Engineer: This site on a bacterial L-dopachrome isomerase mixes charged loops with a helical surface rich in small side chains. How can an antibody Fv complement both?

The target sequence is: MPLMRVETNLELTAEQEKEKNAIFSTAVAEMLQKEEKWVMSLVESGRTLSFGGSVEPAAFVELKSIGLRETSCAPLSAQICALLHRELNIPADRVYIEFKDAERGFFGWNGGTFA

The starting Fv, numbered sequentially along each chain, is: VH: QVQLPESGPRLVKPSETLSLTCSVSGESISNSFYAWTWIRQHPGKGLEWIGNIYSRGTTRYSPSLKTRLTISIDTSKNQFYLRLNSATAADTAVYYCARFGYTFTAGKGGEFLDVVWGQGTTVTVSS VL: DIVMTQSPLSLPVTPGEPASISCRSSQSVQDSDDINVLDWYLQKPGQSPQLLIYLASNRASGVPDRFSGSGSGTYFTLKISRVEAEDVGVYYCMQDLKYPLTFGQGTKVEIK

Computed backbone of the complex, before any changes:
Amino acid sequence: MPLMRVETNLELTAEQEKEKNAIFSTAVAEMLQKEEKWVMSLVESGRTLSFGGSVEPAAFVELKSIGLRETSCAPLSAQICALLHRELNIPADRVYIEFKDAERGFFGWNGGTFA
Amino acid sequence: QVQLPESGPRLVKPSETLSLTCSVSGESISNSFYAWTWIRQHPGKGLEWIGNIYSRGTTRYSPSLKTRLTISIDTSKNQFYLRLNSATAADTAVYYCARFGYTFTAGKGGEFLDVVWGQGTTVTVSS
Amino acid sequence: DIVMTQSPLSLPVTPGEPASISCRSSQSVQDSDDINVLDWYLQKPGQSPQLLIYLASNRASGVPDRFSGSGSGTYFTLKISRVEAEDVGVYYCMQDLKYPLTFGQGTKVEIK
């Protein structure tokens, strides 16, 4: 059920995007303690993206999942920032994260929903 | 073994600032998974959550206290702090620090609540 | 805020008999994965609170199997199948789904 989307102004080759995407897929499964077979991961590099008027490395992250609690988001933010710093050398203060708690009846898969 | 002793003045005069320290031993406070938490208990009353802080500095405060409340952390000293400005007699309570987090570990078979409480310290606000 | 309401507030018990405490929340404490983020604590006289039950029905490490939790959504029950003298104290439910974190008022269990 989890989906993590990372948009960045870093320029990655197609091969680098595949490599980082695989790492992020595994990391999301571990962070949320969900099976990786349910994880969708997306990396979009080369975006026209600025933060604070600067084009230095930055990222926008969306983490969407069933079972996201408000009380879990700050720890998840720290983990995502650590991941982006380690893998992409993007500093934590240049990352925005939007957390989206998904309702089962509004999350579709395999011609149905998770309700 | 993780321990969370509270320390600070036991008597605070009205209008002054109530200040407490929680000293964390047995682990690093830099762990980003836990909410480093203050909870109080008024005489003869139940438990009240005051607020918490994460190792990177993010805070959440009880709405009823937030205009007077500051929680801070010093990871180099392995401590986190409570400051409650403009104390009144209504702030008389036993104050606990605590560590809260839902987490997973190998061999546990799923999500569990990892919580540790301090022993508590009594603070009296009186003339 | 999610208001937690316990009943009864005082519960005199006879050792060896069962006891039951209820906790009602003003809003559902289920996350979107249907996990009830509802915990039970016991505060024995002169002690800090100790965790008994987490996520509605799971016993914490070292908690005897005479303690059980059940319920879902907005209504939860803690049961003690056979009360023992060391079970005396104040029991609290707590929700950890949304800020601010909130406790029930407490149920004082004492030997009659």
């Amino acid at each position: 059920m989890p989906l993590m989307r990372v948009e960045t102004n870093l320029e990655l080759t197609a091969e680098q995007e595949k490599e980082k995407n695989a790492i992020f897929s595994t990391a999301v499964a571990e962070m949320l303690q969900k099976e990786e077979k349910w994880v969708m991961s997306l990396v979009e590099s080369g975006r026209t993206l600025s933060f604070g008027g600067s084009v230095e490395p930055a990222a926008f992250v969306e983490l969407k999942s069933i079972g996201l609690r408000e009380t879990s988001c700050a720890p998840l933010s720290a983990q995502i920032c650590a991941l982006l710093h380690r893998e992409l050398n993007i500093p934590a203060d240049r990352v925005y994260i939007e957390f989206k708690d998904a309702e089962r009846g509004f999350f579709g898969w395999n011609g149905g929903t998770f309700a | 073994q993780v321990q969370l002793p509270e320390s600070g003045p036991r008597l605070v005069k009205p209008s002054e600032t109530l200040s407490l320290t929680c000293s964390v031993s047995g682990e690093s406070i830099s762990n980003s998974f836990y909410a480093w938490t203050w909870i109080r208990q008024h005489p003869g009353k139940g438990l009240e959550w005051i607020g918490n802080i994460y190792s990177r500095g993010t805070t959440r405060y009880s709405p009823s206290l937030k205009t007077r409340l500051t929680i801070s952390i010093d990871t180099s000293k392995n401590q986190f702090y409570l400051r409650l400005n403009s104390a009144t007699a209504a702030d008389t309570a036993v104050y606990y620090c605590a560590r809260f987090g839902y987490t997973f570990t190998a061999g546990k078979g799923g999500e569990f609540l990892d919580v540790v409480w301090g022993q508590g310290t009594t603070v009296t606000v009186s003339s | 805020d999610i208001v937690m309401t316990q009943s009864p507030l005082s519960l005199p018990v006879t050792p060896g008999e069962p006891a039951s405490i209820s906790c009602r929340s003003s809003q559902s404490v289920q996350d979107s994965d249907d996990i009830n983020v509802l915990d039970w604590y016991l505060q024995k006289p002169g002690q800090s609170p100790q965790l008994l039950i987490y996520l509605a029905s799971n016993r914490a490490s070292g908690v005897p199997d005479r303690f059980s939790g059940s319920g879902s959504g907005t209504y939860f029950t803690l049961k003690i199948s056979r009360v023992e003298a060391e079970d005396v104290g104040v029991y609290y439910c707590m929700q950890d789904l949304k800020y601010p974190l909130t406790f029930g008022q407490g149920t004082k269990v004492e030997i009659k």

Analyst: Charges need partners to repay the water they shed, while small side chains leave room for packing. All structures and binding effects here are computed, not measured. Initially, light-chain CDR-L1 meets the target's basic loop residues, CDR-L3 meets target Glu70 and Thr71, and heavy-chain CDR-H1 and CDR-H2 cover the helix beyond.

Engineer: Does heavy-chain Thr58Lys with light-chain Asp34Gly improve binding?

Analyst: No, a large regression is predicted. In the starting design, CDR-H2 Thr58 grazes target Ala74 and CDR-L1 Asp34 forms a salt bridge with target Arg104. The variant has no reliable pose. Lost charge pairing or lysine's bulk could be responsible.

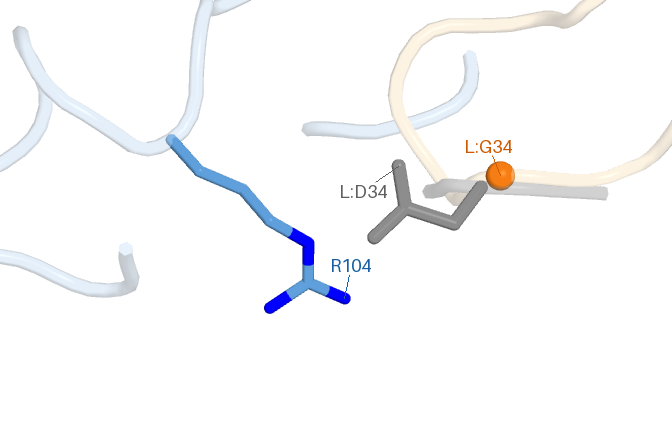
Light-chain Asp34Gly beside target Arg104, with the old side chain gray, the new orange and target residues blue. Each close-up shows one of several predicted models, with close polar atoms joined by dashes; the text follows the consensus of the predictions, so the two can differ.

Engineer: Does heavy-chain Tyr54Ser with light-chain Tyr99Asn do anything to binding?

Analyst: Yes, it weakens predicted binding sharply. CDR-H2 Tyr54 rests on target Ala74 and Pro75, while CDR-L3 Tyr99 covers target Glu70 and Thr71 and hydrogen-bonds to Glu70 through its backbone. No convincing pose remains, plausibly because small polar groups cannot replace broad rings.

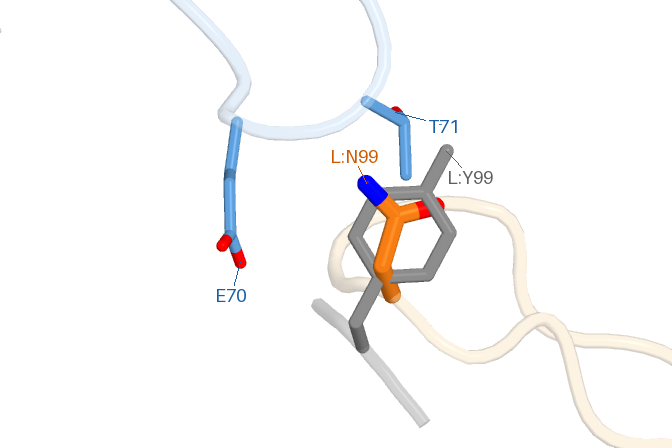
Light-chain Tyr99Asn beside target Glu70 and Thr71.

Engineer: Would you expect heavy-chain Ser32Tyr with light-chain Asp96Glu to help engagement?

Analyst: Yes, it should help, and this design becomes the incumbent. CDR-H1 Ser32 only brushes target Pro75 and Ala78, whereas tyrosine packs against Ala78. CDR-L3 Glu96 keeps the backbone hydrogen bond to target Thr71, and heavy-chain Thr58 settles onto target Ala74. Fuller helix coverage may explain the gain, though neither replacement is isolated.

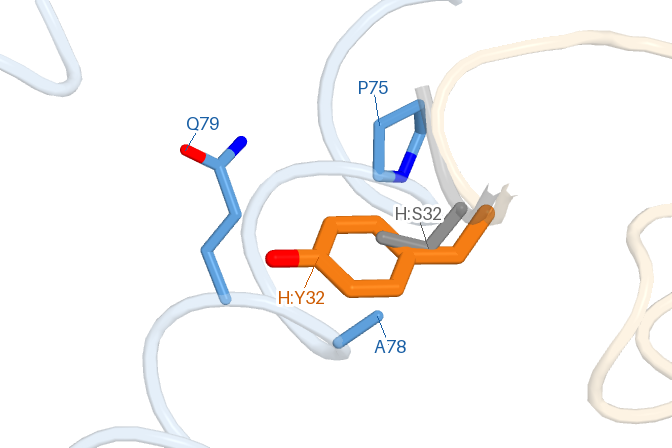
Heavy-chain Ser32Tyr beside target Pro75, Ala78 and Gln79.

Engineer: How would you classify the effect of heavy-chain Tyr102Phe with light-chain Leu55Met?

Analyst: Predicted binding is decreased. CDR-H3 Tyr102 and CDR-L2 Leu55 both skim target Arg69. Phenylalanine instead skims target Ser72 and Pro75, and methionine finds no lasting contact. Heavy-chain Phe104 gains packing on target Leu32, so the contacts leave the decline largely unexplained.

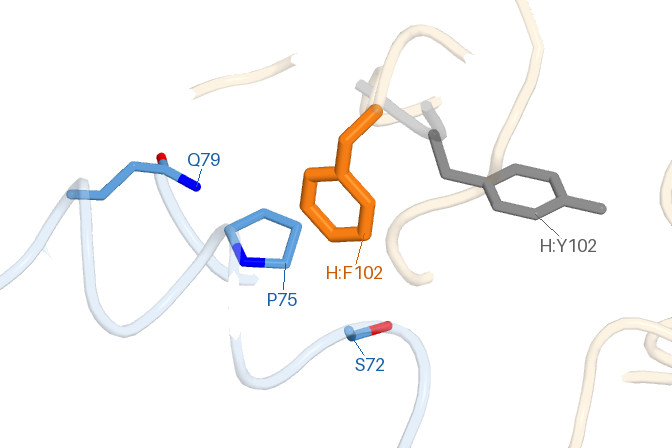
Heavy-chain Tyr102Phe near target Ser72, Pro75 and Gln79, with the old binder laid onto the new pose.

Engineer: What do heavy-chain Arg60Asn and light-chain Ile35Gln do to complex formation?

Analyst: It is predicted to be favoured, and both join the incumbent. CDR-H2 Arg60 gives up its salt bridge with target Glu70, and asparagine makes no stable contact. CDR-L1 position 35 grazes target Arg69 before and after, and heavy-chain Phe33 stops packing against target Gln79. These contacts do not explain the gain, but that bridge appears dispensable.

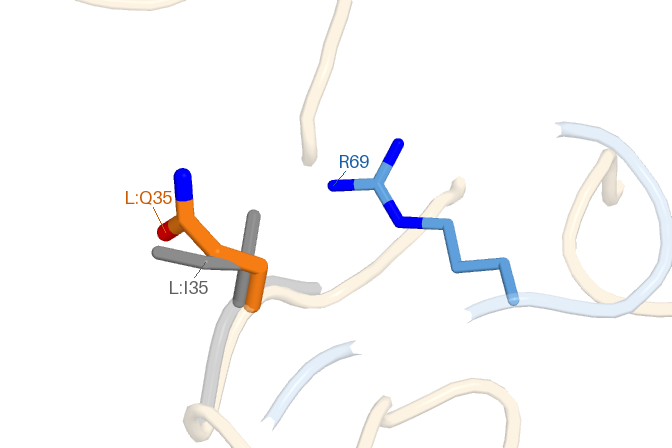
Light-chain Ile35Gln beside target Arg69.

Engineer: Categorise heavy-chain Tyr32Ser with heavy-chain Tyr54Ser.

Analyst: Strongly affinity-reducing in the predictions. In the incumbent, Tyr32 lies against target Ala78 and Gln79, while Tyr54 covers target Ala74 and Pro75 and hydrogen-bonds to the target's Thr71 backbone. The double serine has no dependable pose. Since the starting design docks with heavy-chain Ser32, losing Tyr54 is the stronger suspect.

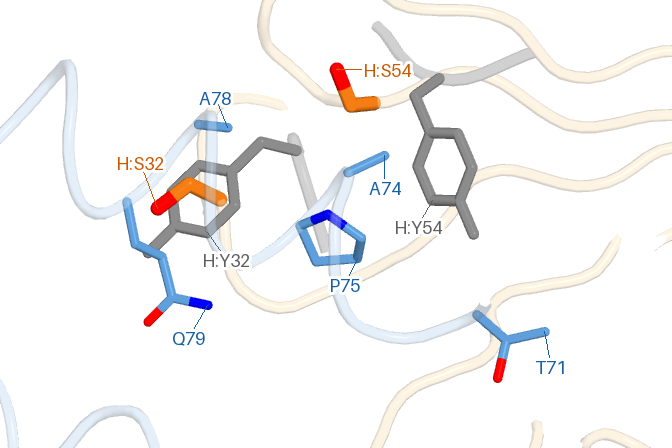
Heavy-chain Tyr32Ser and Tyr54Ser beside target Thr71, Ala74, Pro75, Ala78 and Gln79.

Engineer: Is light-chain Ser32Asp with light-chain Leu97Tyr an improvement?

Analyst: No, a large computed regression. CDR-L1 Ser32 hydrogen-bonds to target Asp101 and the Gly67 backbone. Aspartate loses both bonds, keeps the backbone link to target Arg104, and takes over packing on target Ile66 from light-chain Asp33. It also brings negative charge close to target Asp101, a likely penalty. CDR-L3 position 97 packs against target Arg69 either way.

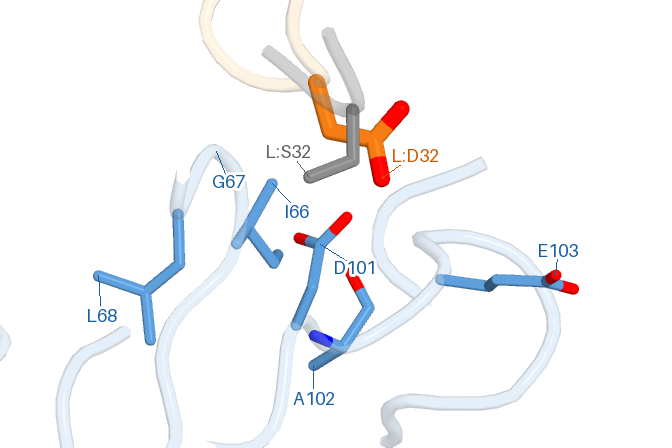
Light-chain Ser32Asp among target Ile66, Gly67, Leu68, Asp101, Ala102 and Glu103.

Engineer: Does heavy-chain Phe104Leu with light-chain Glu96Asp affect binding?

Analyst: Yes, it weakens it in the model. Leucine in CDR-H3 still packs against target Gln33, and aspartate retains the backbone bond to target Thr71. Both side chains shrink, so a looser fit is conceivable, but the unchanged contacts offer no explanation.

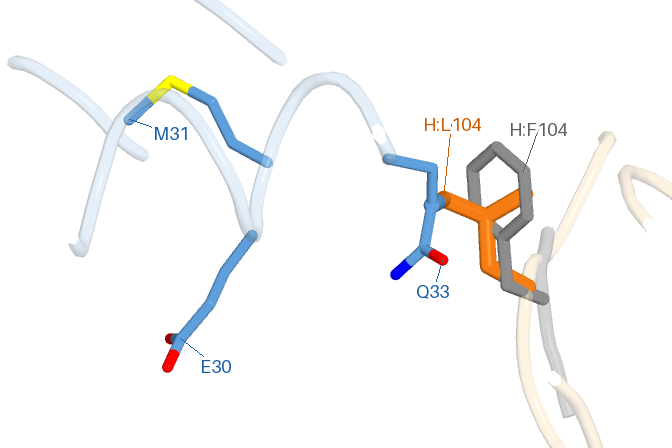
Heavy-chain Phe104Leu near target Glu30, Met31 and Gln33.

Engineer: Should heavy-chain Phe33Trp with light-chain Asp33Gln help the Fv engage?

Analyst: No, it is expected to hinder engagement greatly. Either CDR-H1 ring merely brushes target Pro75. CDR-L1 Asp33, however, bridges target Lys34 and Arg104 while packing against Ile66. Glutamine packs against target Ile66 and Gly67 but forms neither salt bridge, which probably leaves those positive charges poorly compensated.

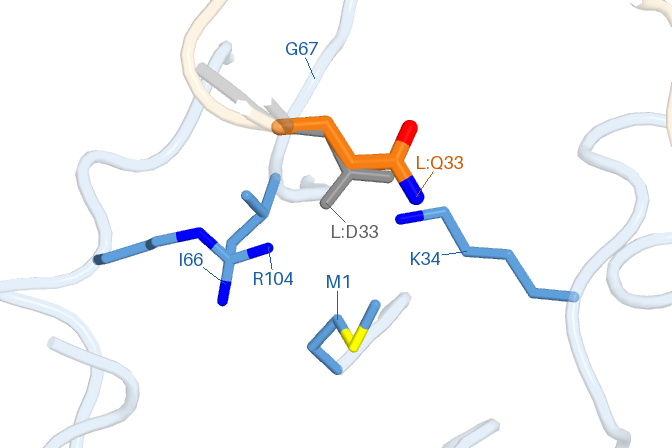
Light-chain Asp33Gln among target Met1, Lys34, Ile66, Gly67 and Arg104.

Engineer: How do you classify heavy-chain Phe104Leu with light-chain Asp34Ala?

Analyst: Computed binding is decreased. Leucine again keeps contact with target Gln33. Asp34 only grazes target Arg104 in the incumbent, and alanine has no persistent contact. Heavy-chain Tyr54 also loses its bond to the target's Thr71 backbone. Both designs with heavy-chain Leu104 decline, hinting that the ring matters.

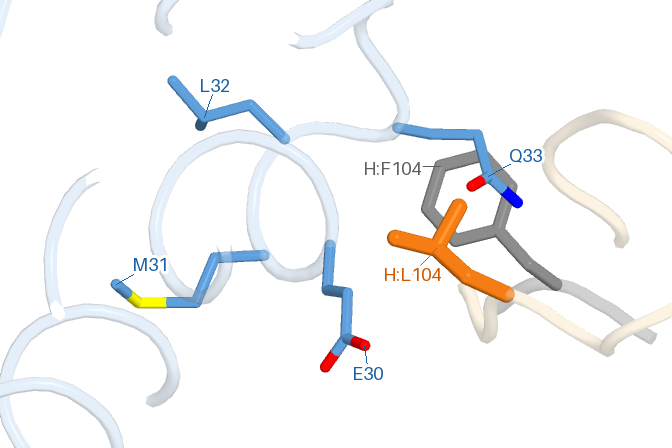
Heavy-chain Phe104Leu near target Glu30, Met31, Leu32 and Gln33.

Engineer: Predict complex formation for light-chain Asp31Asn with light-chain Tyr99Asp.

Analyst: It is predicted to be heavily disfavoured. Asparagine removes the charge that CDR-L1 Asp31 pairs with target Arg69, and aspartate substitutes an acid for the ring covering target Glu70 and Thr71. No credible pose emerges, so repulsion from that glutamate is only a possibility.

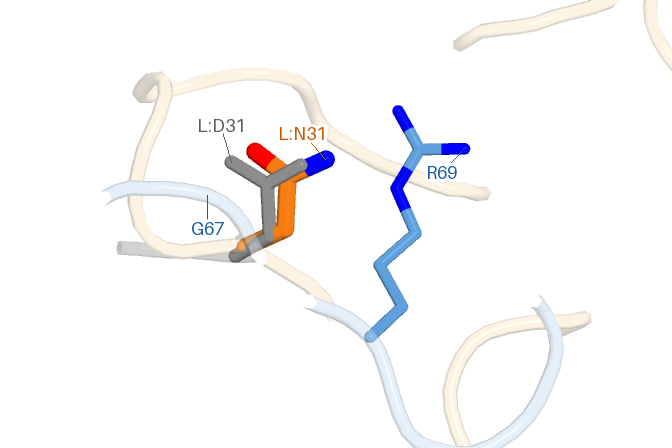
Light-chain Asp31Asn near target Gly67 and Arg69, with the variant laid onto the earlier design's pose.

Engineer: Which category fits light-chain Glu96Asp with light-chain Tyr99Pro?

Analyst: Markedly affinity-reducing, by prediction. In the incumbent, these positions make backbone hydrogen bonds to target Thr71 and Glu70 respectively, and the variant cannot be placed with confidence. Light-chain Asp96 keeps its bond in earlier designs, so suspicion falls on proline, which lacks both the aromatic ring and a backbone NH.

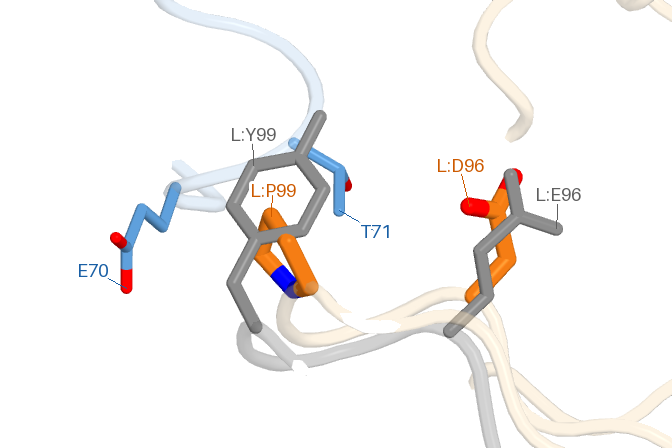
Light-chain Tyr99Pro and Glu96Asp beside target Glu70 and Thr71.

Engineer: Does light-chain Asp33Gln with light-chain Leu101Phe represent an improvement?

Analyst: No, the model shows a steep regression, without a trustworthy pose. Glutamine again removes the charge facing target Lys34 and Arg104. CDR-L3 Leu101 only skims target Thr71, and a bulkier phenylalanine might add crowding.

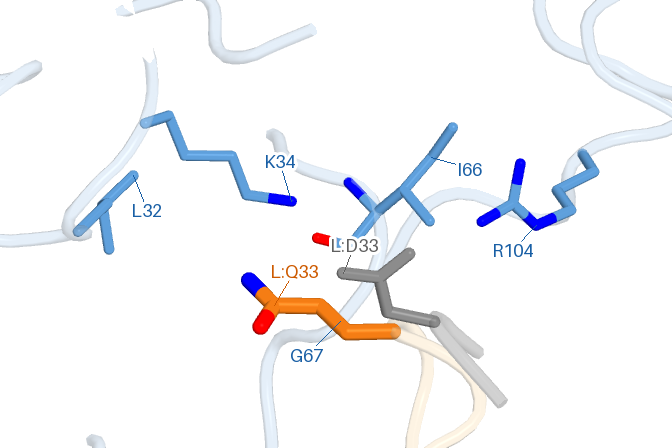
Light-chain Asp33Gln near target Leu32, Lys34, Ile66, Gly67 and Arg104, with the variant laid onto the earlier design's pose.

Engineer: Does light-chain Asp33Tyr with light-chain Leu97Ser change binding at all?

Analyst: Yes, predicted binding weakens greatly, and the pose is unresolved. Tyrosine cannot reproduce the salt bridges to target Lys34 and Arg104, and serine lacks the hydrocarbon that leucine lays against target Arg69. Either loss could contribute.

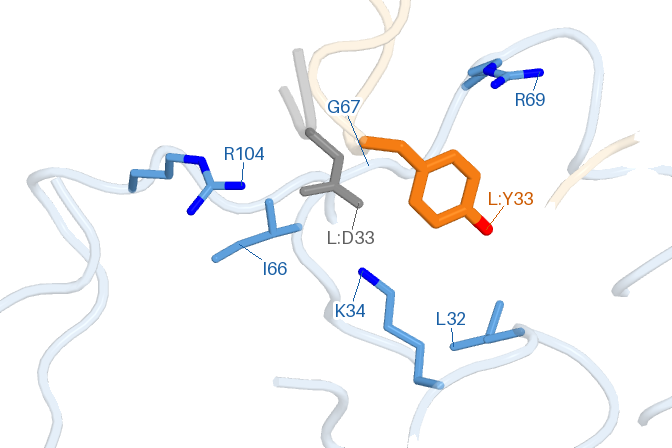
Light-chain Asp33Tyr near target Leu32, Lys34, Ile66, Gly67, Arg69 and Arg104, with the variant laid onto the earlier design's pose.

Engineer: Would you expect heavy-chain Phe33Met with heavy-chain Arg56Tyr to help?

Analyst: No, it should hinder engagement considerably. Phe33 brushes target Pro75, and methionine brushes Pro75 and Gln79. CDR-H2 Arg56 grazes target Ala78 and Ala92, whereas tyrosine packs against Ala78. Meanwhile, heavy-chain Tyr54 loses its bond to target Thr71 and heavy-chain Thr58 its packing on target Ala74, suggesting that the loop shifts unfavourably.

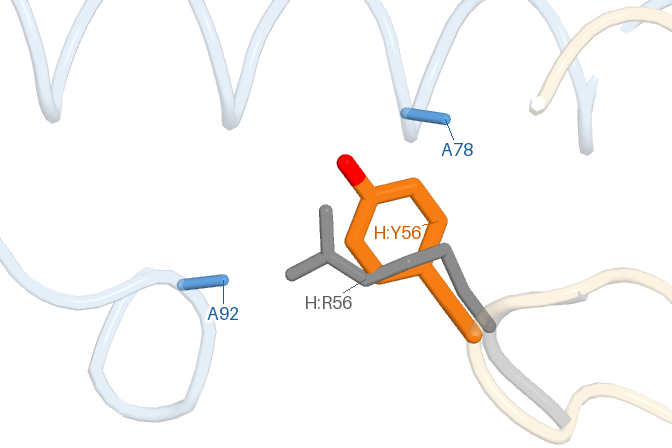
Heavy-chain Arg56Tyr beside target Ala78 and Ala92.

Engineer: Which design is best overall?

Analyst: The incumbent carrying heavy-chain Ser32Tyr and Arg60Asn with light-chain Ile35Gln and Asp96Glu. It is predicted to bind better than the start, with moderate confidence in its interface.

Its sequence is: VH: QVQLPESGPRLVKPSETLSLTCSVSGESISNYFYAWTWIRQHPGKGLEWIGNIYSRGTTNYSPSLKTRLTISIDTSKNQFYLRLNSATAADTAVYYCARFGYTFTAGKGGEFLDVVWGQGTTVTVSS VL: DIVMTQSPLSLPVTPGEPASISCRSSQSVQDSDDQNVLDWYLQKPGQSPQLLIYLASNRASGVPDRFSGSGSGTYFTLKISRVEAEDVGVYYCMQELKYPLTFGQGTKVEIK

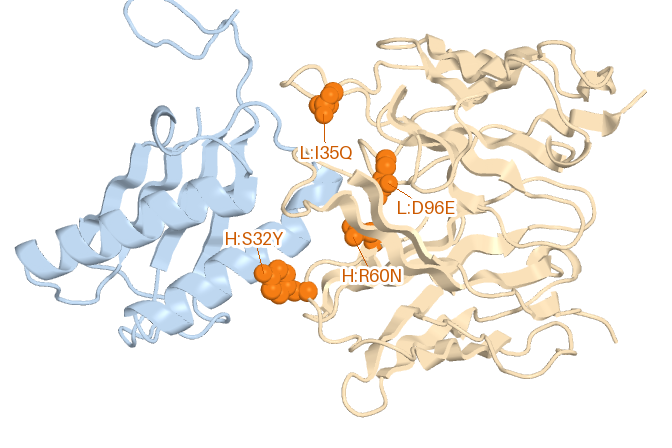
The whole final complex, with the target pale blue, the binder pale orange and side chains differing from the start as orange spheres.

Engineer: What does this target want from a binder?

Analyst: Replacements come in pairs, so individual preferences remain inferences. The predictions favour acids facing the basic loops: light-chain Asp33 for target Lys34 and Arg104, and light-chain Asp31 with heavy-chain Glu111 for target Arg69, which light-chain Val37 and Leu97 also pack against. Beside target Asp101, they favour a small neutral hydrogen-bond donor, light-chain Ser32.

Elsewhere they favour aromatic coverage: heavy-chain Tyr32 and Tyr54 along the helix from target Ala74 to Gln79, light-chain Tyr99 over target Glu70 and Thr71, and, more tentatively, heavy-chain Phe104 against target Gln33. Light-chain positions 96 and 99 also supply backbone hydrogen bonds.

They argue against neutralising those light-chain aspartates, putting an acid beside target Asp101, shrinking those rings, or adding helix contact at the expense of existing CDR-H2 interactions.